# Residue swaps in a nanobody against the FtsQ POTRA domain

The starting design is a 124-residue nanobody (VHH) modelled with all three CDR loops against the POTRA domain of FtsQ, a cell division protein from Mycolicibacterium smegmatis. All structures and binding effects reported here are computed, not measured.

Target sequence: MSARNVEVSGLAEIPQEEVLTAAAVAPGTPLLQVDTDAVAERVATIRRVATARVQREYPSTLKISIVER

Starting design: QVQLQESGGGLVQPGGSLRLSCAASGFPIRYGSMSWVRQAPGEGREWVSGILAVLGATDYADSVKGRFTIARDNVKNTLYLLMDSLKSDDTAVYYCAKSSKLTVHPSLSELASWGQGTQVTVSS

The predicted pose of the binder on its target:
């Protein structure tokens, strides 16, 4: 089942594009095959990110939640 | 500023093919949610196809599935709609639009930036 939506929450100063670049989800990856822990670790490498959490939200959403420093 | 400019419309016979282009500036389409929407004379706007490029996800209205293909070129920052097996019902002004949400199938109200449109006429 492929992801059809991405939600990015918790942004203030960080551009959405920077988060999406760091997440580096390969295009076409089925939602169940996305390694959400790995995506969260990659997003957390952004200096201004205090925490990152990535979740699958049924039926087809990849949710990226961050807290900025 | 986000700017979208469609081109490639024209007059074509039923069964024919046409490729529409949408040149985008002000944002990289690689990270965008983009759609094609059409409006026939006297009708409301109908969402035709969408792409959520960061995930490689595409979707199509039932009325065009199997006949239309959405594509993009990230280097040229250009969205395409490849239309095959055209029918008279496909006659419309075609718009490309950028969604405010990262979804492959936005509602019409979620489309925040629009091009000027390009006319497609399918006639004998």
């Amino acid at each position: 089942m492929s992801a059809r939506n991405v939600e990015v929450s918790g942004l203030a100063e960080i551009p959405q594009e920077e988060v999406l670049t760091a997440a580096a989800v390969a295009p076409g990856t089925p939602l169940l095959q996305v390694d959400t822990d790995a995506v969260a670790e990659r997003v957390a490498t952004i200096r201004r990110v205090a925490t990152a959490r990535v979740q699958r939200e049924y039926p087809s959403t990849l949710k990226i939640s961050i807290v900025e420093r | 500023q986000v700017q979208l400019q469609e081109s490639g419309g024209g007059l074509v016979q039923p069964g024919g093919s046409l490729r529409l282009s949408c040149a985008a500036s002000g944002f990289p389409i690689r990270y965008g949610s983009m759609s094609w929407v059409r409006q026939a004379p006297g009708e409301g706007r109908e969402w035709v196809s969408g792409i959520l490029a960061v995930l490689g996800a595409t979707d199509y209205a039932d009325s065009v599935k199997g006949r239309f293909t959405i594509a993009r070129d990230n280097v040229k920052n250009t969205l395409y709609l490849l239309m095959d097996s055209l029918k008279s019902d496909d006659t419309a002004v075609y718009y490309c639009a950028k969604s405010s949400k990262l979804t492959v199938h936005p509602s019409l109200s979620e489309l925040a930036s629009w091009g000027q449109g390009t006319q497609v006429t399918v006639s004998s």

Numbering is sequential along each chain and follows no antibody scheme. In CDR1, Tyr31 lies against target helix residues Glu17, Leu20 and Thr21, with a hydrogen bond to Thr21. In CDR2, Leu52 rests on target Asn5, and Asp59 forms a salt bridge with target Arg4. Binder Leu55 sits among target Ala3, Val6 and Val25, its backbone hydrogen-bonded to that of target Gly28.

CDR3 runs along the target's N-terminal strand and the loop leading into it. Binder Leu102 and Val104 make backbone-to-backbone hydrogen bonds with target Val6 and Arg4, respectively, and lie against those residues. Leu102 also reaches target Leu20, while binder Thr103 hydrogen-bonds to target Asn5. Each design below makes swaps in the current lead, initially the starting design, and is compared with it.

1. Under Tyr31Lys, predicted affinity for the target goes down. Lysine keeps the hydrogen bond to target Thr21 but loses the ring's close fit against Glu17, Leu20 and Thr21. A broad aromatic side chain probably covers this helix face better than a thin, flexible one. The starting design remains the current lead.

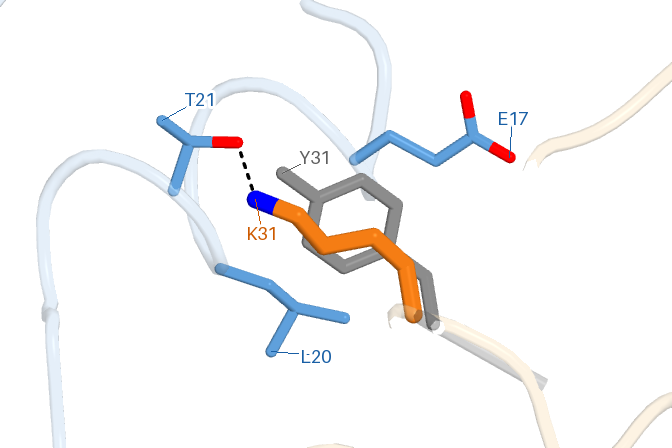
Tyr31Lys, with the old side chain in gray, the new one in orange, and target Glu17, Leu20 and Thr21 in blue. Here and below, any dashes link polar atoms that lie close in one sampled model; some don't hold up in repeat predictions, and the text doesn't count them.

2. Adding Ala53Tyr/Leu55Tyr/Asp59Val to the binder should make binding far weaker. The binder can no longer be placed reliably, so its new contacts are unknown. Valine cannot form the salt bridge with target Arg4, and Tyr55 would bring a hydroxyl to the nonpolar patch around target Val6 and Val25. Tyr53 adds bulk where alanine only grazes target Pro27. Any of these could contribute, and none is kept.

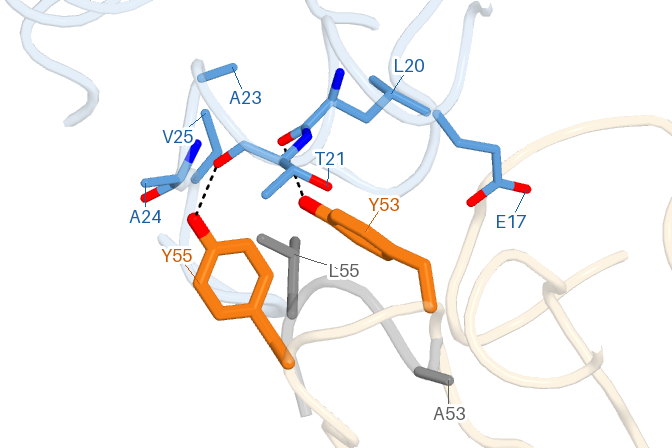
Leu55Tyr and Ala53Tyr near target Glu17, Leu20, Thr21 and Val25, with the previous binder overlaid on the new pose.

3. The Arg30Asn/Leu102Glu variant's predicted grip on the target is far looser than before. No dependable binding mode emerges. In the current lead, Arg30 has no lasting contact, whereas Leu102 lies against target Val6 and Leu20. The cost of burying a carboxylate between those hydrophobic residues is the likelier cause, although the swaps are not tested separately. Both are dropped.

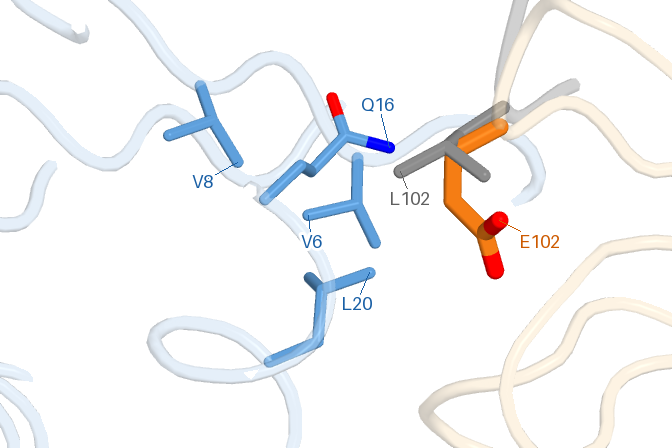
Leu102Glu with target Val6, Val8, Gln16 and Leu20.

4. With Gly56Ser/Leu102Thr installed, the design is expected to prove a far inferior binder. Its position on the target is again uncertain. Threonine is shorter and more polar than leucine, and may fail to span target Val6 and Leu20. Serine could also restrict the CDR2 backbone where Gly56 skims target Pro27 and Gly28. The current lead stands.

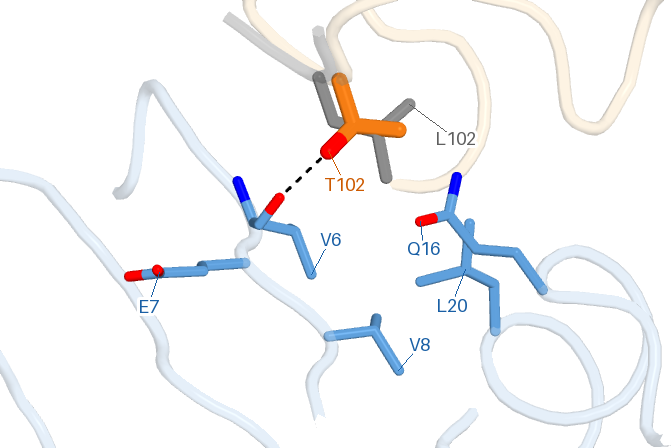
Leu102Thr with target Val6, Glu7, Val8, Gln16 and Leu20.

5. If Val54Ile/Asp59Tyr is introduced, the computed verdict for binding is severe impairment. The modelled complex is too uncertain to supply contacts. As in design 2, the acidic partner of target Arg4 is removed, which suggests that the salt bridge matters. However, isoleucine also enlarges a residue lying close to target Val6, Leu20, Val25 and Pro27, so the cause is unresolved. Neither swap is retained.

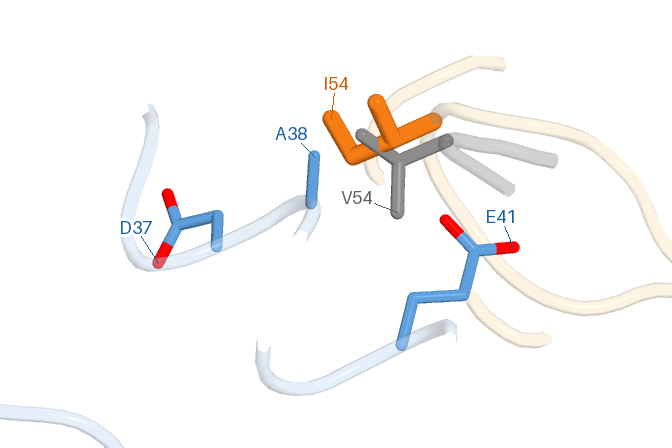
Val54Ile near target Asp37, Ala38 and Glu41, with the previous binder overlaid on the new pose.

6. Under Val104Tyr, predicted affinity falls steeply. This swap alone leaves the binder without a well-defined placement. Valine lies against target Arg4 and pairs with its backbone, a role suited to a compact, beta-branched residue that favors an extended chain. The much larger tyrosine may not fit without disturbing that pairing. Val104 stays.

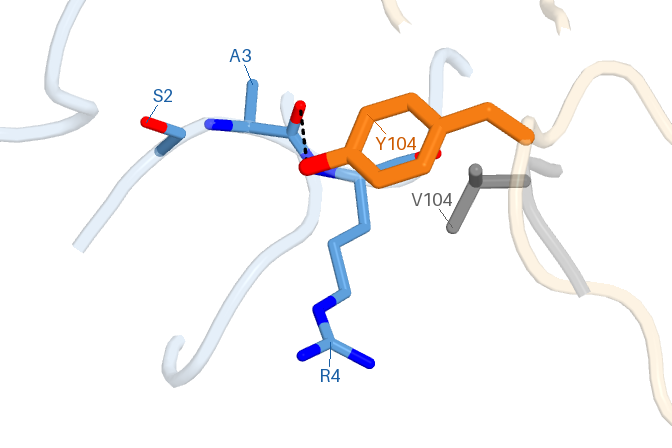
Val104Tyr with target Ser2, Ala3 and Arg4.

7. Adding Gly56Asn should make binding slightly weaker. Asparagine settles against target Pro27, which glycine only brushes, and binder Asp59 fits more closely against target Arg4. These gains do not explain the decline. The loop may prefer a backbone shape that glycine adopts more easily, and the swap is not kept.

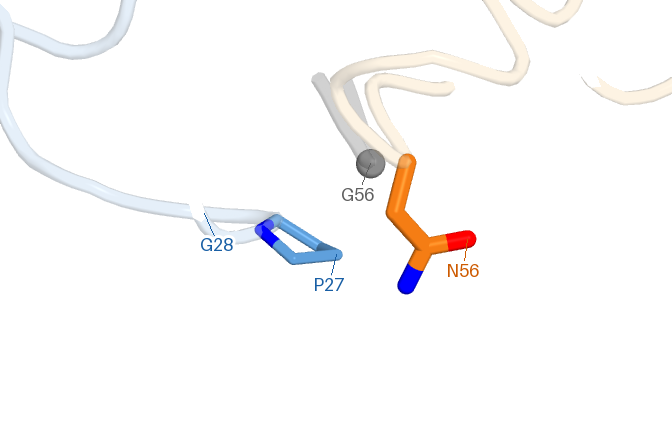
Gly56Asn with target Pro27 and Gly28.

8. The Pro28Ala/Val54His/His105Arg variant's modelled grip is about the same as before. Ala28 has the backbone NH that proline lacks, and its backbone hydrogen-bonds to target Glu17. His54 leans on target Leu20 and bonds to its backbone, while Arg105 loses the histidine's faint contact with target Arg4. The new hydrogen bonds bring no net benefit, perhaps because they only replace bonds to water. The current lead is unchanged.

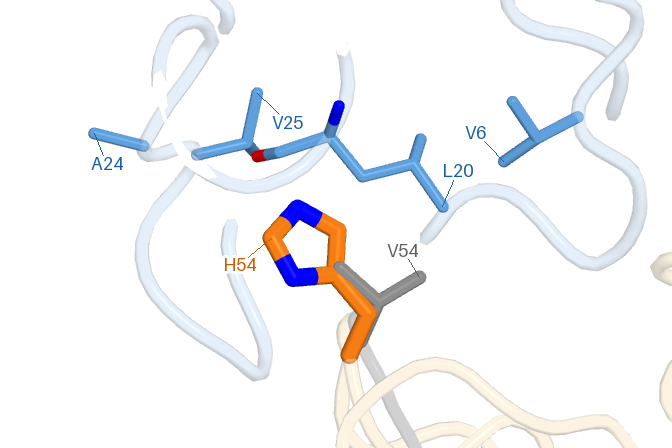
Val54His with target Val6, Leu20, Ala24 and Val25.

9. With Tyr31Asn/Leu102Tyr installed, the design is predicted to be an inferior binder. Its docking geometry cannot be trusted. Both original residues contact target Leu20, and the swaps shrink one while enlarging the other. Asparagine probably covers less of the helix, and tyrosine may be too bulky beside target Val6. Their effects cannot be separated, and both are discarded.

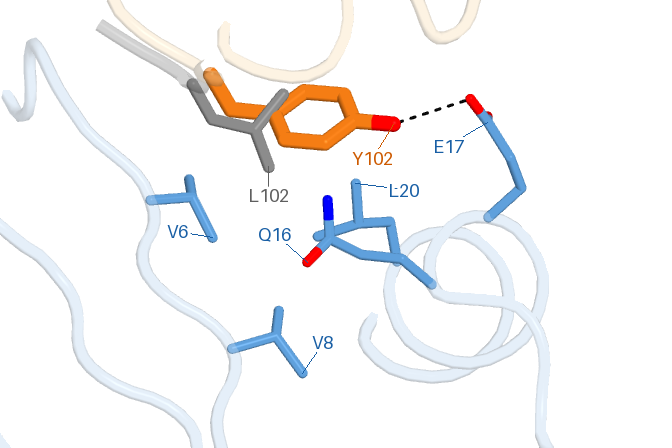
Leu102Tyr with target Val6, Val8, Gln16, Glu17 and Leu20.

10. If Leu55Phe is introduced, the predicted verdict for binding is slight improvement. Phenylalanine preserves the contacts with target Ala3, Val6 and Val25 and the backbone bond to Gly28, and extends to target Leu62. Binder Leu52 also gains contact with target Arg4. The larger nonpolar side chain appears to fill this hydrophobic pocket more completely. This design becomes the current lead.

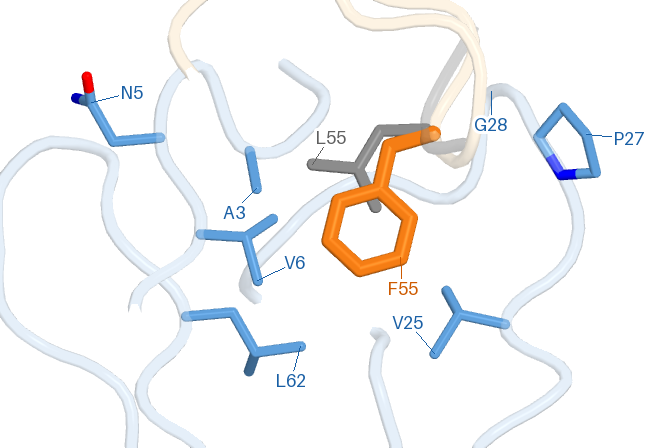
Leu55Phe with target Ala3, Val6, Val25, Gly28 and Leu62.

11. Under Tyr31Lys, now alongside Phe55, computed affinity again goes down. This time lysine lies along target Glu17 and Thr21, forms a salt bridge with the former and keeps the hydrogen bond to the latter. As in design 1, it loses contact with target Leu20. A surface charge pair apparently does not make up for the ring's nonpolar coverage, so Tyr31 stays.

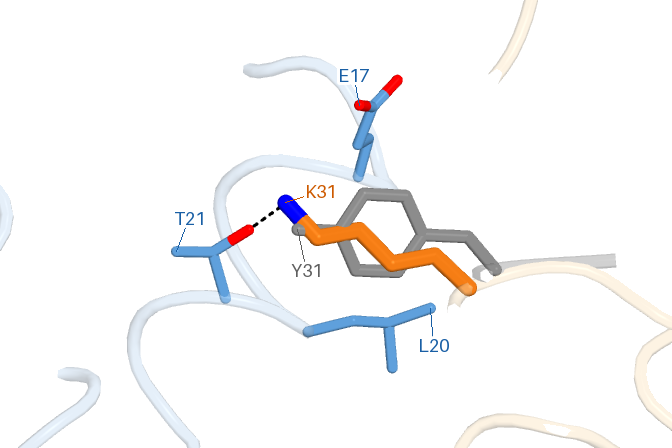
Tyr31Lys with target Glu17, Leu20 and Thr21.

12. Adding Ala57Gly/Leu111Phe should make binding weaker. Position 57 remains in marginal contact with target Ser2 and Ala3, and position 111 has no persistent contact either way. Elsewhere, binder Arg30 gains a hydrogen bond to the backbone of target Val25 and contact with Pro27, and binder Leu52 meets target Ala3. The contacts do not account for the loss, which may reflect altered loop flexibility or shape. Neither swap is carried forward.

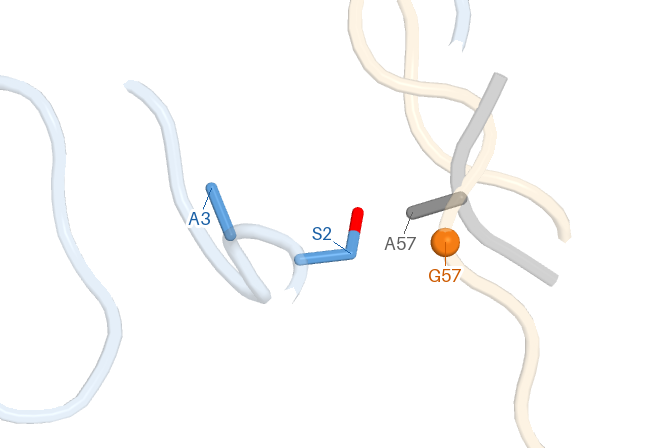
Ala57Gly with target Ser2 and Ala3.

13. The Ala57Thr/Ala112Asp variant's predicted grip is tighter than before. Where alanine hardly reaches the target, Thr57 lies against target Ser2, Ala3 and Arg4 and hydrogen-bonds to the Ala3 backbone. Binder Phe55 also picks up target Val34. Asp112 makes no lasting contact, so threonine, with a hydroxyl suited to exposed loop backbone, is the more plausible contributor, though it is not tested alone. Both swaps enter the current lead.

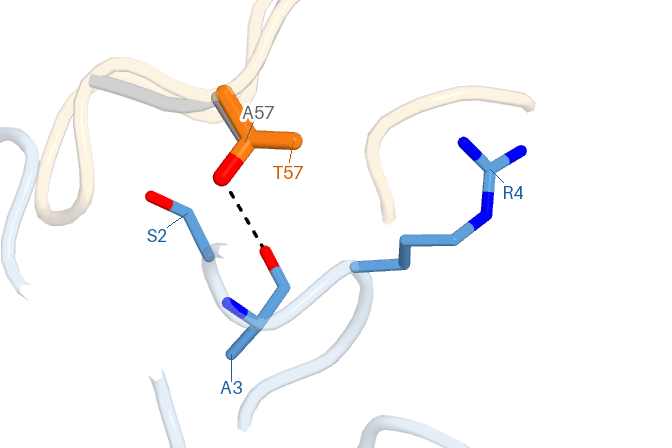
Ala57Thr with target Ser2, Ala3 and Arg4.

14. With Thr58Ile installed, the design is expected to prove a roughly equivalent binder. Neither side chain engages the target consistently, although both neighbors in the binder chain do. Binder Thr103 gains a hydrogen bond to the backbone of target Arg4 without evident benefit. The current lead keeps Thr58.

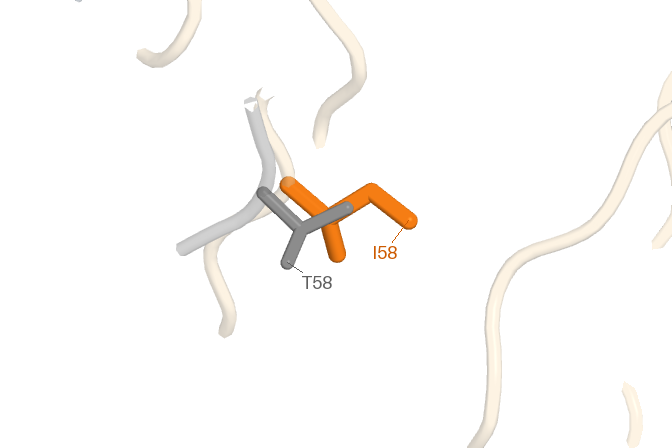
Thr58Ile, with no target residue near enough to be drawn.

15. If Pro28Thr/Ala53Ser/Ser107Thr is introduced, the computed verdict for binding is slight improvement. Pro28, which in the current lead rests against target Glu17, gives way to a threonine that hydrogen-bonds to it through both backbone and side chain. Ser53 just reaches target Pro27, and Thr107 has no regular partner on the target. Binder Tyr31 loses its hydrogen bond to target Thr21, which may offset some of the gain. All three swaps pass into the current lead.

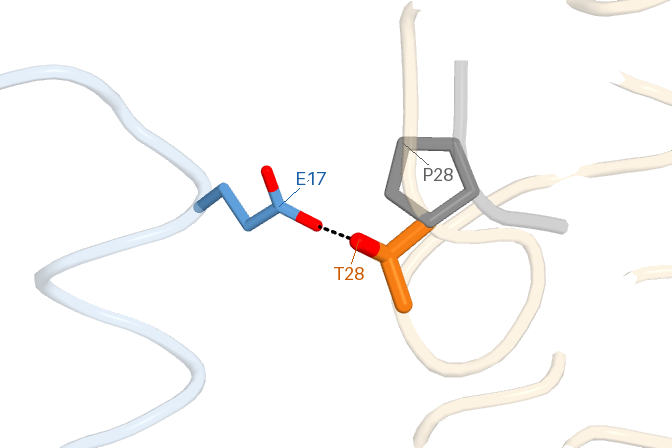
Pro28Thr with target Glu17.

16. Under Thr28Pro/Ser53Gly, predicted affinity goes up. The restored proline trades the hydrogen bonds to target Glu17 for simple contact, and binder Tyr31 no longer lies against that residue. Gly53 does not itself engage the target, but neighboring Val54 now fits against target Val6 and Val25. Glycine may let CDR2 settle onto this hydrophobic surface, although proline could also help by stiffening CDR1. This design becomes the current lead.

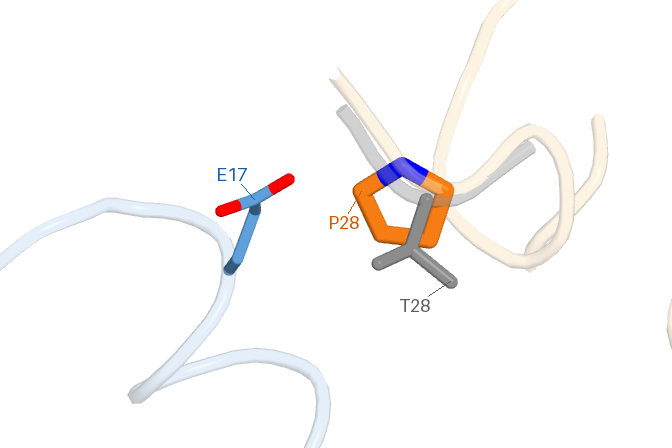
Thr28Pro with target Glu17.

17. Adding Gly53Leu/Phe55Leu/Thr57Gly should make binding far weaker. Leu55 retains target Val6 and Val25 but loses Ala3, Val34 and Leu62, and the backbone bond to target Gly28 shifts to binder Gly56. Gly57 bonds to the backbone of target Ala3 but has no side chain to rest on it, while Leu53 only grazes target Pro27. In CDR1, Tyr31 gains contact and a hydrogen bond with target Glu17, but Pro28 leaves that residue and Arg30 loses its hold on target Val25 and Pro27. An underfilled pocket and shifted loops probably combine, and the swaps are dropped.

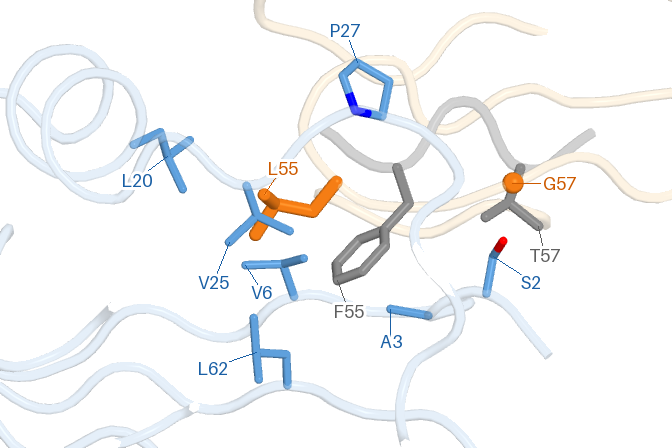
Phe55Leu and Thr57Gly with target Ser2, Ala3, Val6, Val25 and Leu62.

18. The Thr103Leu variant's modelled grip is far looser than before. No reliable arrangement of the complex is found. Leucine cannot reproduce the hydroxyl's hydrogen bond to target Asn5, and it lacks threonine's beta-branching. Either difference could unsettle the backbone pairing made by binder Leu102 and Val104 on each side. Thr103 stays.

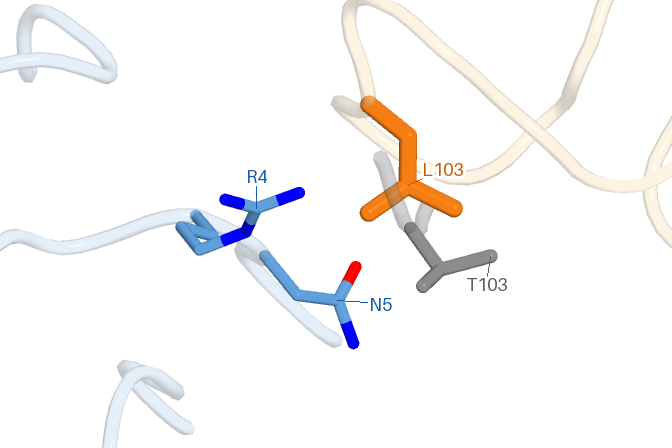
Thr103Leu with target Arg4 and Asn5.

19. With Pro28Ala/Phe55Leu installed, the design is predicted to be a far inferior binder. Ala28 makes a backbone hydrogen bond to target Glu17. Leu55 keeps target Ala3, Val6, Val25 and the Gly28 bond, but falls short of Val34 and Leu62. Binder Arg30 again releases target Val25 and Pro27, and binder Val54 loses target Leu20. The smaller pocket residue probably contributes, but leucine and phenylalanine differ only slightly in design 10, so Ala28 or the intervening swaps may enlarge the effect. The current lead stands.

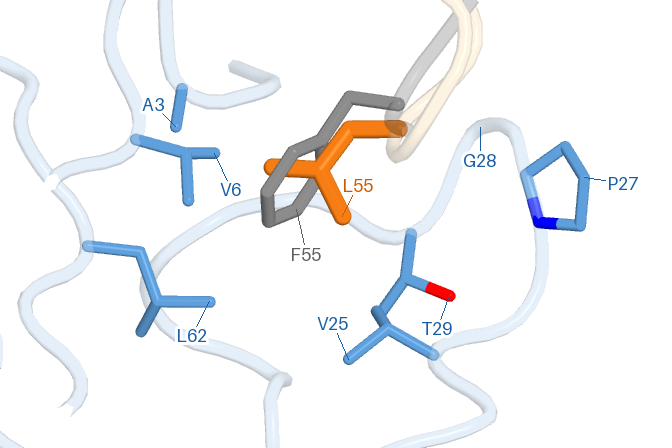
Phe55Leu with target Ala3, Val6, Val25, Gly28 and Leu62.

The best design overall is design 16, which differs from the start by Ala53Gly/Leu55Phe/Ala57Thr/Ser107Thr/Ala112Asp. It is predicted to bind far better than the starting design, and its interface is modelled with confidence.

Final design: QVQLQESGGGLVQPGGSLRLSCAASGFPIRYGSMSWVRQAPGEGREWVSGILGVFGTTDYADSVKGRFTIARDNVKNTLYLLMDSLKSDDTAVYYCAKSSKLTVHPTLSELDSWGQGTQVTVSS

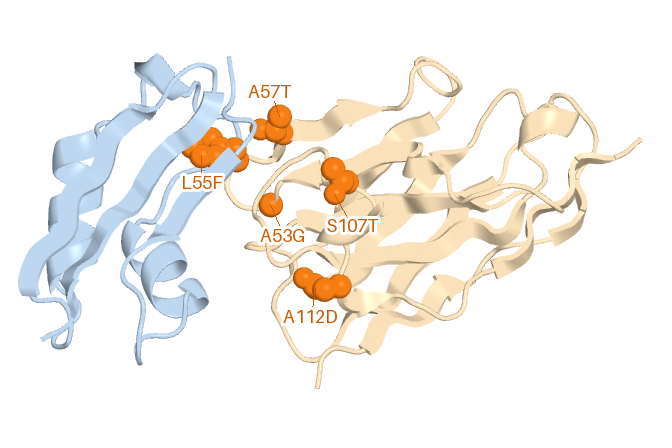
The whole final complex, with the target in pale blue, the binder in pale orange and the side chains that differ from the start as orange spheres.

The predictions favor a binder that pairs with the target's N-terminal strand and covers the hydrophobic surface beside it. In CDR3, that means an aliphatic Leu102 against target Val6, Gln16 and Leu20, a small polar Thr103 bonded to target Asn5, and a compact Val104 against target Arg4. In CDR2, they favor a nonpolar aromatic Phe55 in the pocket formed by target Ala3, Val6, Val25, Val34 and Leu62. Around it, Leu52 covers target Arg4 and Asn5, Val54 meets target Val6, Leu20 and Val25, Thr57 bonds to the backbone of target Ala3, and acidic Asp59 pairs with target Arg4. Glycine appears to suit binder positions 53 and 56, although the evidence for positions 53, 54, 57, 59 and 102 comes only from combined swaps.

In CDR1, the favored arrangement has aromatic Tyr31 on target Leu20 and Thr21, with the Thr21 hydrogen bond present in the final model. Binder Pro28 rests on target Glu17, and binder Arg30 reaches target Pro27 and the Val25 backbone.

The predictions disfavor lysine at binder position 31, leucine at 103 and tyrosine at 104. Designs that replace Leu102 with a charged, polar or bulky residue, remove Asp59, or put glycine at 57 also fare poorly. An added hydrogen bond or salt bridge is not a dependable gain on this target, particularly when it costs nonpolar contact.